Client: The target is sporulation protein YqfC, from Eubacteriales.

Target sequence: MAIKAARAVELPIDFVAGMVHLDFSGNREVVVEGCRGVLEYDENIVCIDTGKMKVRFLGRDLAIRNYIDKSITVSGFINSVEFLT

Starting binder: SIFHFNFRFRVDFDGIDKIDDLEDVQEAFMRRVEHFIKRFGISPENAEKIRKEVREIFKEYEEEKDAKDFQEIKQEIFVAVLDLLREYRKKQR

Consultant: All the structures and shifts in binding discussed here come from computation, not measurement.

Client: What does N6->G do to the binder?

Consultant: It gives a predicted loss. N6 sits in a loop and only grazes the target's E40, while glycine makes no lasting contact. The binder's F9 and R10 gain contact with target L39, but F7 leaves target C47 and L84, and V79 leaves target Y67. Glycine may make the loop too flexible, and the starting design remains the reference.

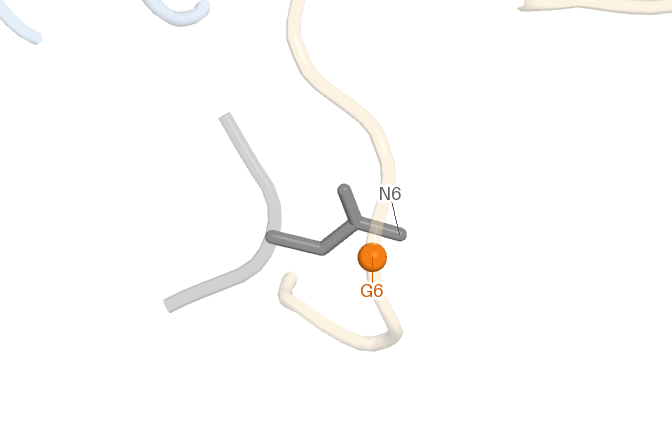
N6->G, with no target residue near enough to draw; close-ups show the old side chain in gray, the new in orange and target residues in blue. These views use one predicted model apiece and draw its polar contacts as dashes; the description keeps to bonds found in a majority of the models.

Client: And R89->N, in helix 3?

Consultant: The modelled interaction gets weaker. R89 forms a salt bridge with the target's E40, whereas the shorter, neutral asparagine finds no stable partner. Reach and positive charge probably help beside this acidic stretch, so R89 stays.

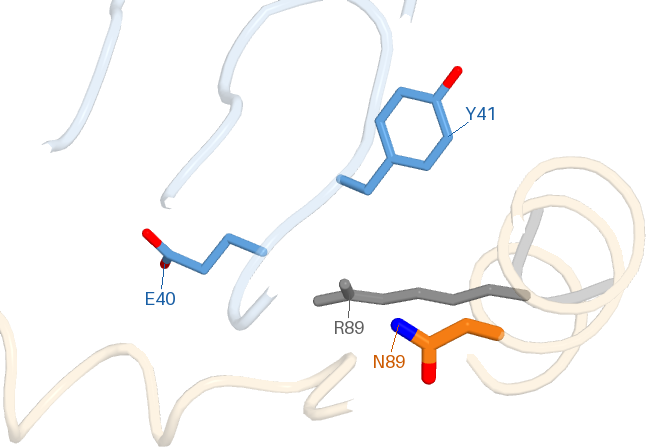
R89->N with the target's E40 and Y41.

Client: How does F5->Y fare?

Consultant: It is predicted to bind more tightly and becomes the reference. Neither ring holds a consistent contact with the target from this loop position, and the binder's R89 even loses its salt bridge to target E40. The contacts do not explain the gain.

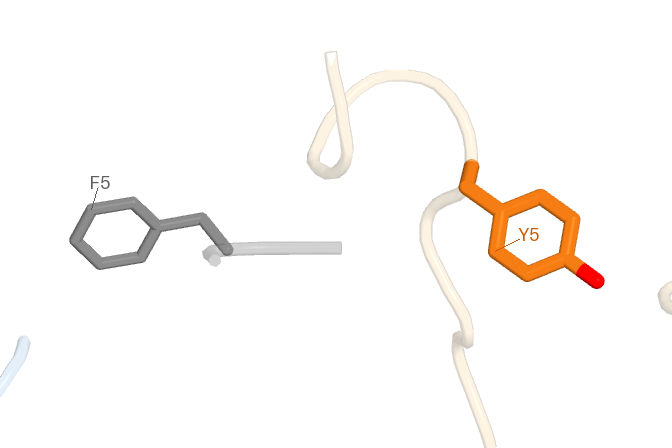
F5->Y, with the old binder overlaid on the new pose and no target residue near enough to draw.

Client: What about V79->A?

Consultant: That brings a large predicted loss. From helix 3, V79 rests against the target's I64, N66 and Y67, while alanine merely brushes target R65. The binder's D14 also loses touch with target R36. Removing valine's branches likely leaves a gap, and the change is dropped.

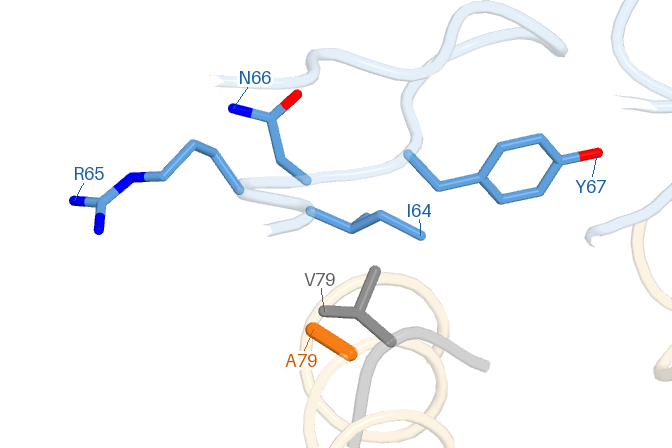
V79->A with the target's I64, R65, N66 and Y67.

Client: Next door, what happens with F78->Q?

Consultant: It is predicted to destabilize the complex severely. F78 lies against the ring of target Y67, and with glutamine the binder cannot be placed reliably, so the new contacts are unknown. A polar amide is presumably a poor substitute for that nonpolar surface. F78 stays.

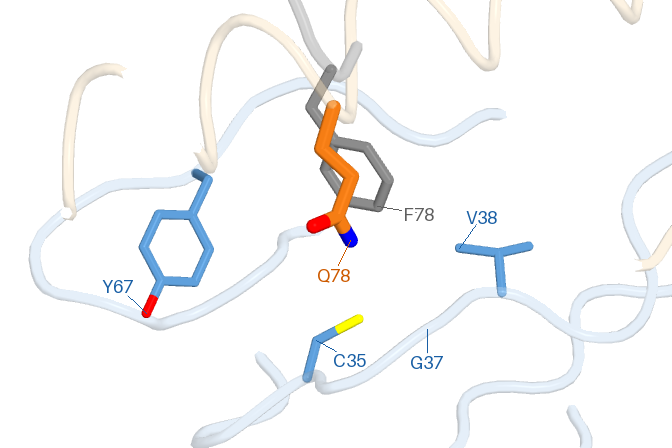
F78->Q with the target's C35, G37, V38 and Y67.

Client: Suppose helix 3 takes Q75->E/F78->L/R86->K.

Consultant: The modelled interaction gets much weaker, so the reference stands. The old contacts largely survive: E75 meets the target's Y67, I68 and D69 backbone, L78 meets Y67, and K86 meets Y41, D42 and the L62 backbone. However, E75 puts a negative charge beside target D69. Elsewhere, the binder's F13 settles against target C35, R36 and G37, while D14 leaves R36. Repulsion may contribute, but the three effects cannot be separated.

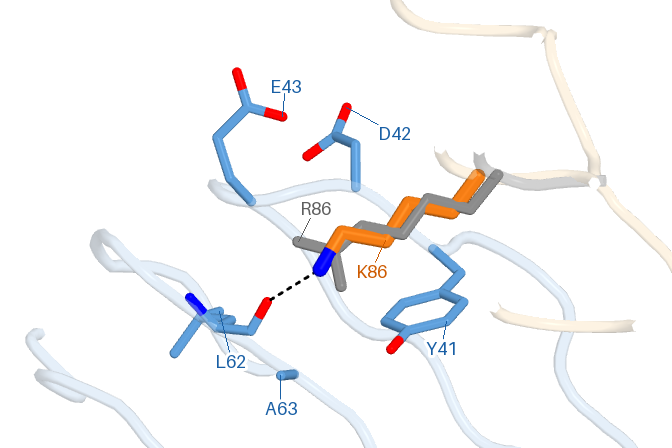
R86->K with the target's Y41, D42, E43, L62 and A63.

Client: What does L82->M give?

Consultant: A large predicted loss, and it is set aside. Like leucine, methionine reaches from helix 3 to the target's V38 and Y41. The binder's F13 gains contact with target C35, R36 and G37, but V79 loses target I64 and R86 loses its hydrogen bond to the target's L62 backbone. The longer side chain may disturb how the helix sits.

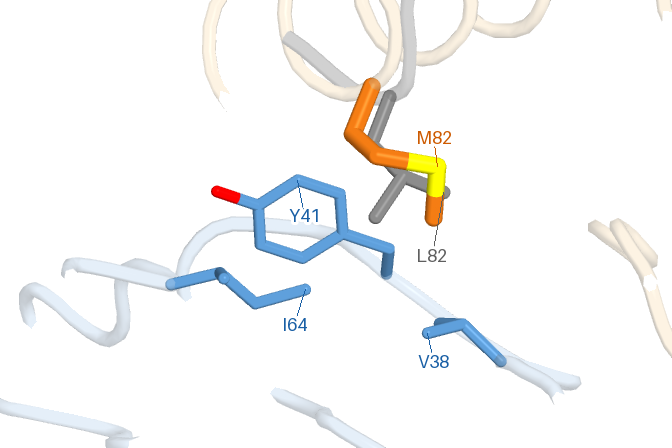
L82->M with the target's V38, Y41 and I64.

Client: And the combination R8->L/Q75->R/L82->M?

Consultant: This variant is predicted to bind far more weakly and is not kept. Loop residue R8 skims the target's L39 and E40, and leucine skims only L39. R75 still meets target Y67 and I68 but lacks the hydrogen bond to the D69 backbone, while M82 still meets V38 and Y41. The binder shifts, taking F9 off target E40 and Y41 and breaking R10's backbone bond to target V38. Since L82->M is unfavorable alone, the other changes need not be responsible.

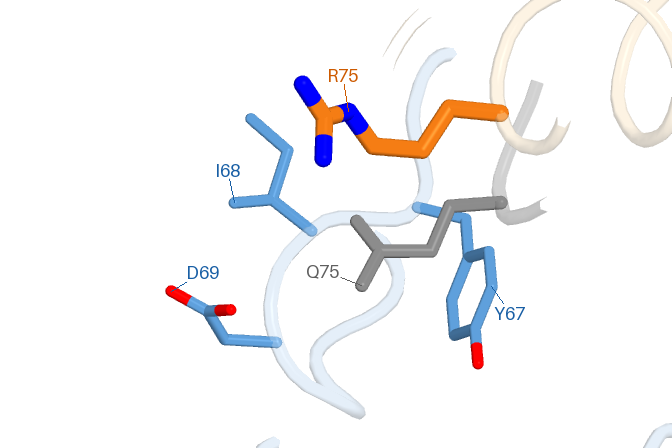
Q75->R with the target's Y67, I68 and D69.

Client: How about Q75->V alone?

Consultant: The predicted loss is large, so Q75 stays. Glutamine lies along the target's Y67 and I68 and hydrogen-bonds to the D69 backbone. Valine, short and nonpolar, touches target N66 instead. The binder's L82 picks up target I64, but R10 loses its backbone bonds to target V38 and L39. Glutamine's length and neutral polar tip seem to suit this spot.

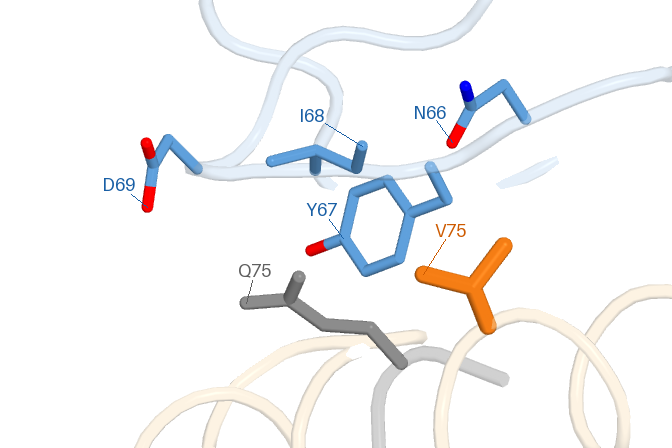
Q75->V with the target's N66, Y67, I68 and D69.

Client: What comes of D12->F, in the binder's strand?

Consultant: It is predicted to stabilize the complex and becomes the reference, with Y5 retained. Aspartate hardly reaches the target's R36 and G37, whereas phenylalanine covers both, along with L39 and D49. The binder's D14 also gains a backbone hydrogen bond with target R36. The ring probably buries surface that aspartate leaves open, and removing a negative charge near D49 may help.

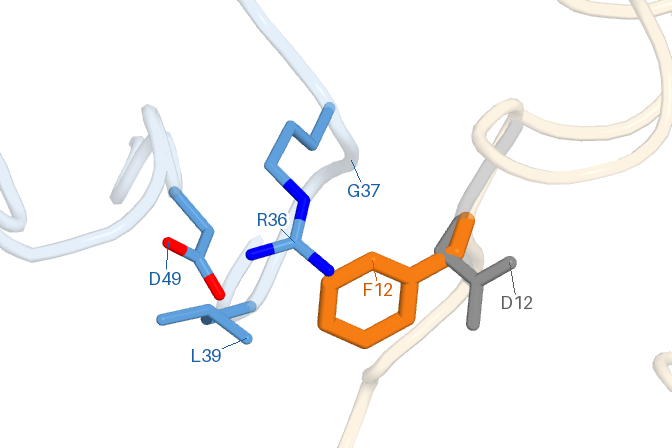
D12->F with the target's R36, G37, L39 and D49.

Client: What is the effect of Y5->P?

Consultant: Predicted binding is essentially unchanged, so Y5 stays. Tyrosine here makes only a glancing contact with the target's R56, and proline makes none that persists. This loop position apparently does not need a ring against the target.

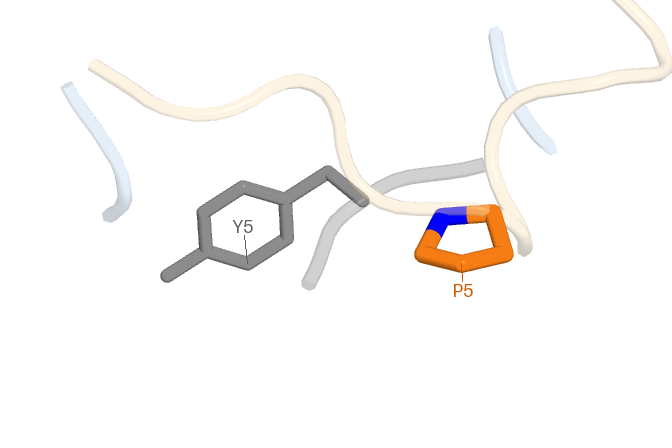
Y5->P, with the old binder overlaid on the new pose and no target residue near enough to draw.

Client: And Y5->F/F9->Y/F12->I together?

Consultant: The modelled interaction weakens sharply, and the variant is discarded. Its placement is too uncertain to read contacts from. In the reference, Y5 is peripheral, F9 nestles against the target's V38, E40 and Y41 while bonding backbone to backbone with L39, and F12 covers the neighboring patch. A hydroxyl might crowd position 9, and isoleucine might cover less at 12. The variant also reverses the favorable F5->Y, so no single cause stands out.

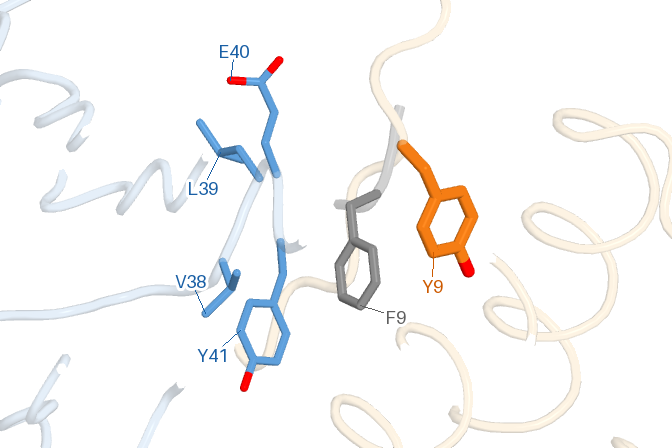
F9->Y with the target's V38, L39, E40 and Y41.

Client: What does L82->F do?

Consultant: It is predicted to destabilize the complex greatly. Leucine fits against the target's V38 and Y41, but phenylalanine yields no dependable binding arrangement. Taken with methionine, this suggests that the site needs a particular shape as well as a nonpolar side chain. L82 stays.

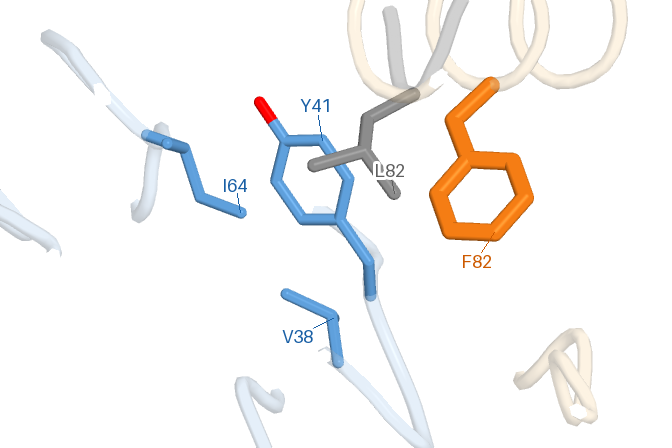
L82->F with the target's V38, Y41 and I64.

Client: How does R10->N/V11->T/R86->I turn out?

Consultant: As a large predicted loss, with no trustworthy model of the complex, so the reference holds. R10 and V11 pair their backbones with the target's V38, and R86 lies over target Y41 and D42 while bonding to the L62 backbone. Asparagine generally favors strands less, threonine adds polarity, and isoleucine lacks a side-chain hydrogen-bond donor. Any of these could matter.

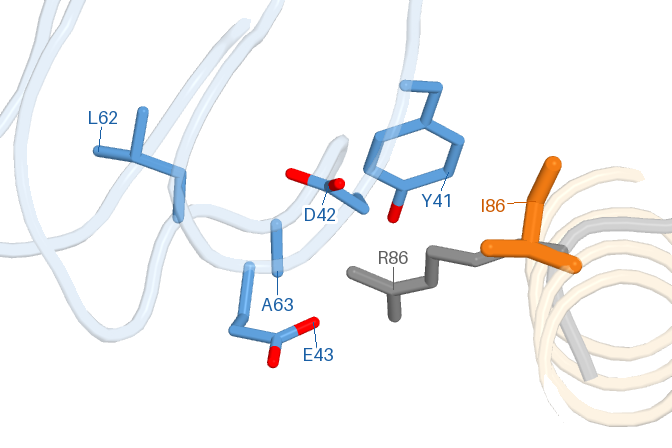
R86->I with the target's Y41, D42, E43, L62 and A63.

Client: What about F7->E/D83->N/R89->K?

Consultant: The modelled interaction gets stronger, and all three changes enter the reference. In the loop, E7 gives up phenylalanine's contacts with the target's L39, C47, K54 and L84. In helix 3, N83 keeps the hydrogen bond to target Y41 and adds one to the I64 backbone, plausibly because an amide can donate where aspartate cannot. K89 trades arginine's salt bridge with target E40, present in the previous reference, for one with D42 and a hydrogen bond to the Y41 backbone. Contact with target I64 also passes from the binder's V79 to L82. The new polar bonds may outweigh the lost ring, though no change can be credited individually.

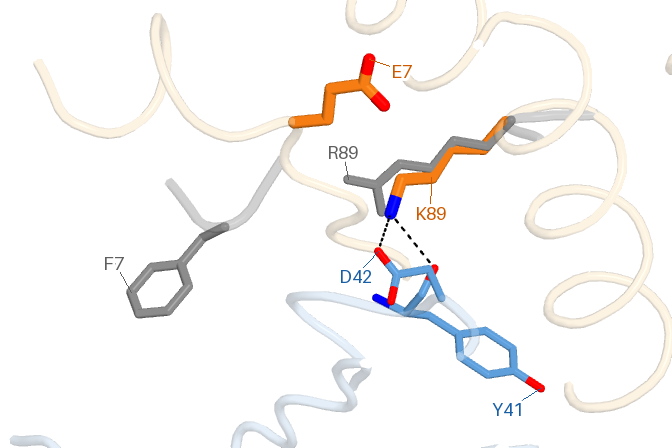
F7->E and R89->K with the target's Y41 and D42, the old binder overlaid on the new pose.

Client: And F9->L/N83->L/R86->K?

Consultant: Predicted binding becomes far weaker, and the variant is dropped. The binder's position is uncertain, so only the old contacts offer clues. F9, N83 and R86 all meet the target's Y41. Leucine removes the ring at 9 and cannot make asparagine's hydrogen bonds at 83, while lysine lacks arginine's broad tip. Disturbing all three may undermine that patch.

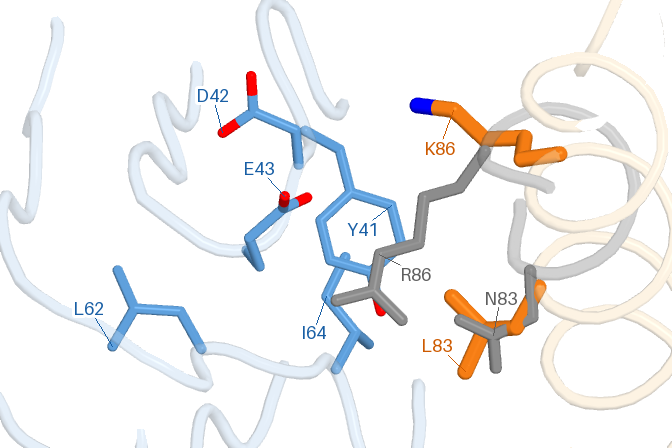
R86->K and N83->L with the target's Y41, D42, E43, L62 and I64.

Client: How does L82->M fare in the current reference?

Consultant: It again gives a large predicted loss, this time without a credible docked arrangement. Leucine now touches the target's I64 as well as V38 and Y41, and it stays. The preference in both backgrounds supports the idea of a close fit.

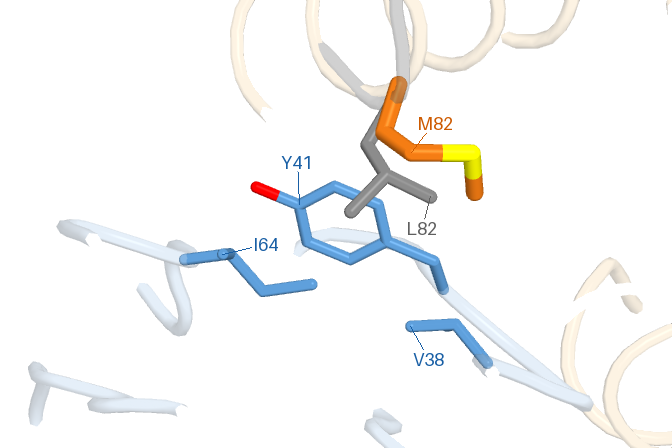
L82->M with the target's V38, Y41 and I64, the variant overlaid on the earlier design's pose.

Client: What does F12->Y give?

Consultant: No appreciable predicted difference, so F12 stays. Tyrosine covers the same target residues, R36, G37, L39 and D49, and adds a hydrogen bond to D49. That bond may only repay the cost of taking the hydroxyl out of water, with the ring doing the main work.

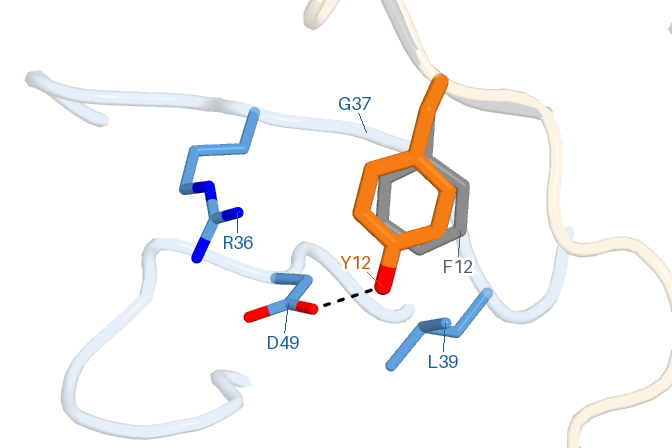
F12->Y with the target's R36, G37, L39 and D49.

Client: Which design is best overall?

Consultant: The one carrying F5->Y/F7->E/D12->F/D83->N/R89->K. It is predicted to bind far more tightly than the starting design, with a confidently modelled interface.

Final binder: SIFHYNERFRVFFDGIDKIDDLEDVQEAFMRRVEHFIKRFGISPENAEKIRKEVREIFKEYEEEKDAKDFQEIKQEIFVAVLNLLREYKKKQR

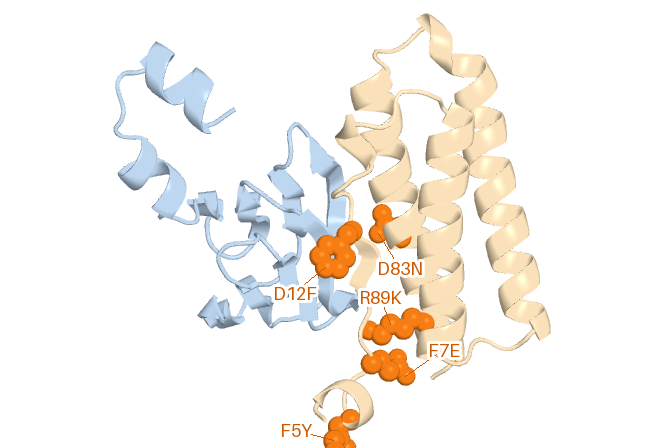
The whole final complex, with the target pale blue, the binder pale orange and side chains that differ from the start as orange spheres.

Client: So what does this target want from a binder?

Consultant: The predictions favor a strand paired with the target's backbone, alongside a closely fitted helix. Binder residues 9 to 14 hydrogen-bond along target R36 to L39, with F9 against target Y41 and an aromatic ring, phenylalanine or tyrosine, at 12. In the final model, the binder's D14 and D17 also form salt bridges with target R36 and K70, respectively.

On helix 3, the predictions favor glutamine at 75 beside the target's D69 backbone, phenylalanine at 78 and valine at 79 against target Y67, and leucine at 82 among target V38, Y41 and I64. The best design adds polar partners around target Y41 and D42: N83, R86 and a long, positive side chain at 89. Support for N83, R86 and F9 rests on contacts and combined changes, so it is less direct. Position 5 tolerates proline, and the ring at 7 can go, at least alongside N83 and K89.

The predictions argue against glycine at 6, valine at 75, glutamine at 78, alanine at 79, methionine or phenylalanine at 82, and asparagine at 89. More tentatively, they discourage a negative charge next to the target's D69.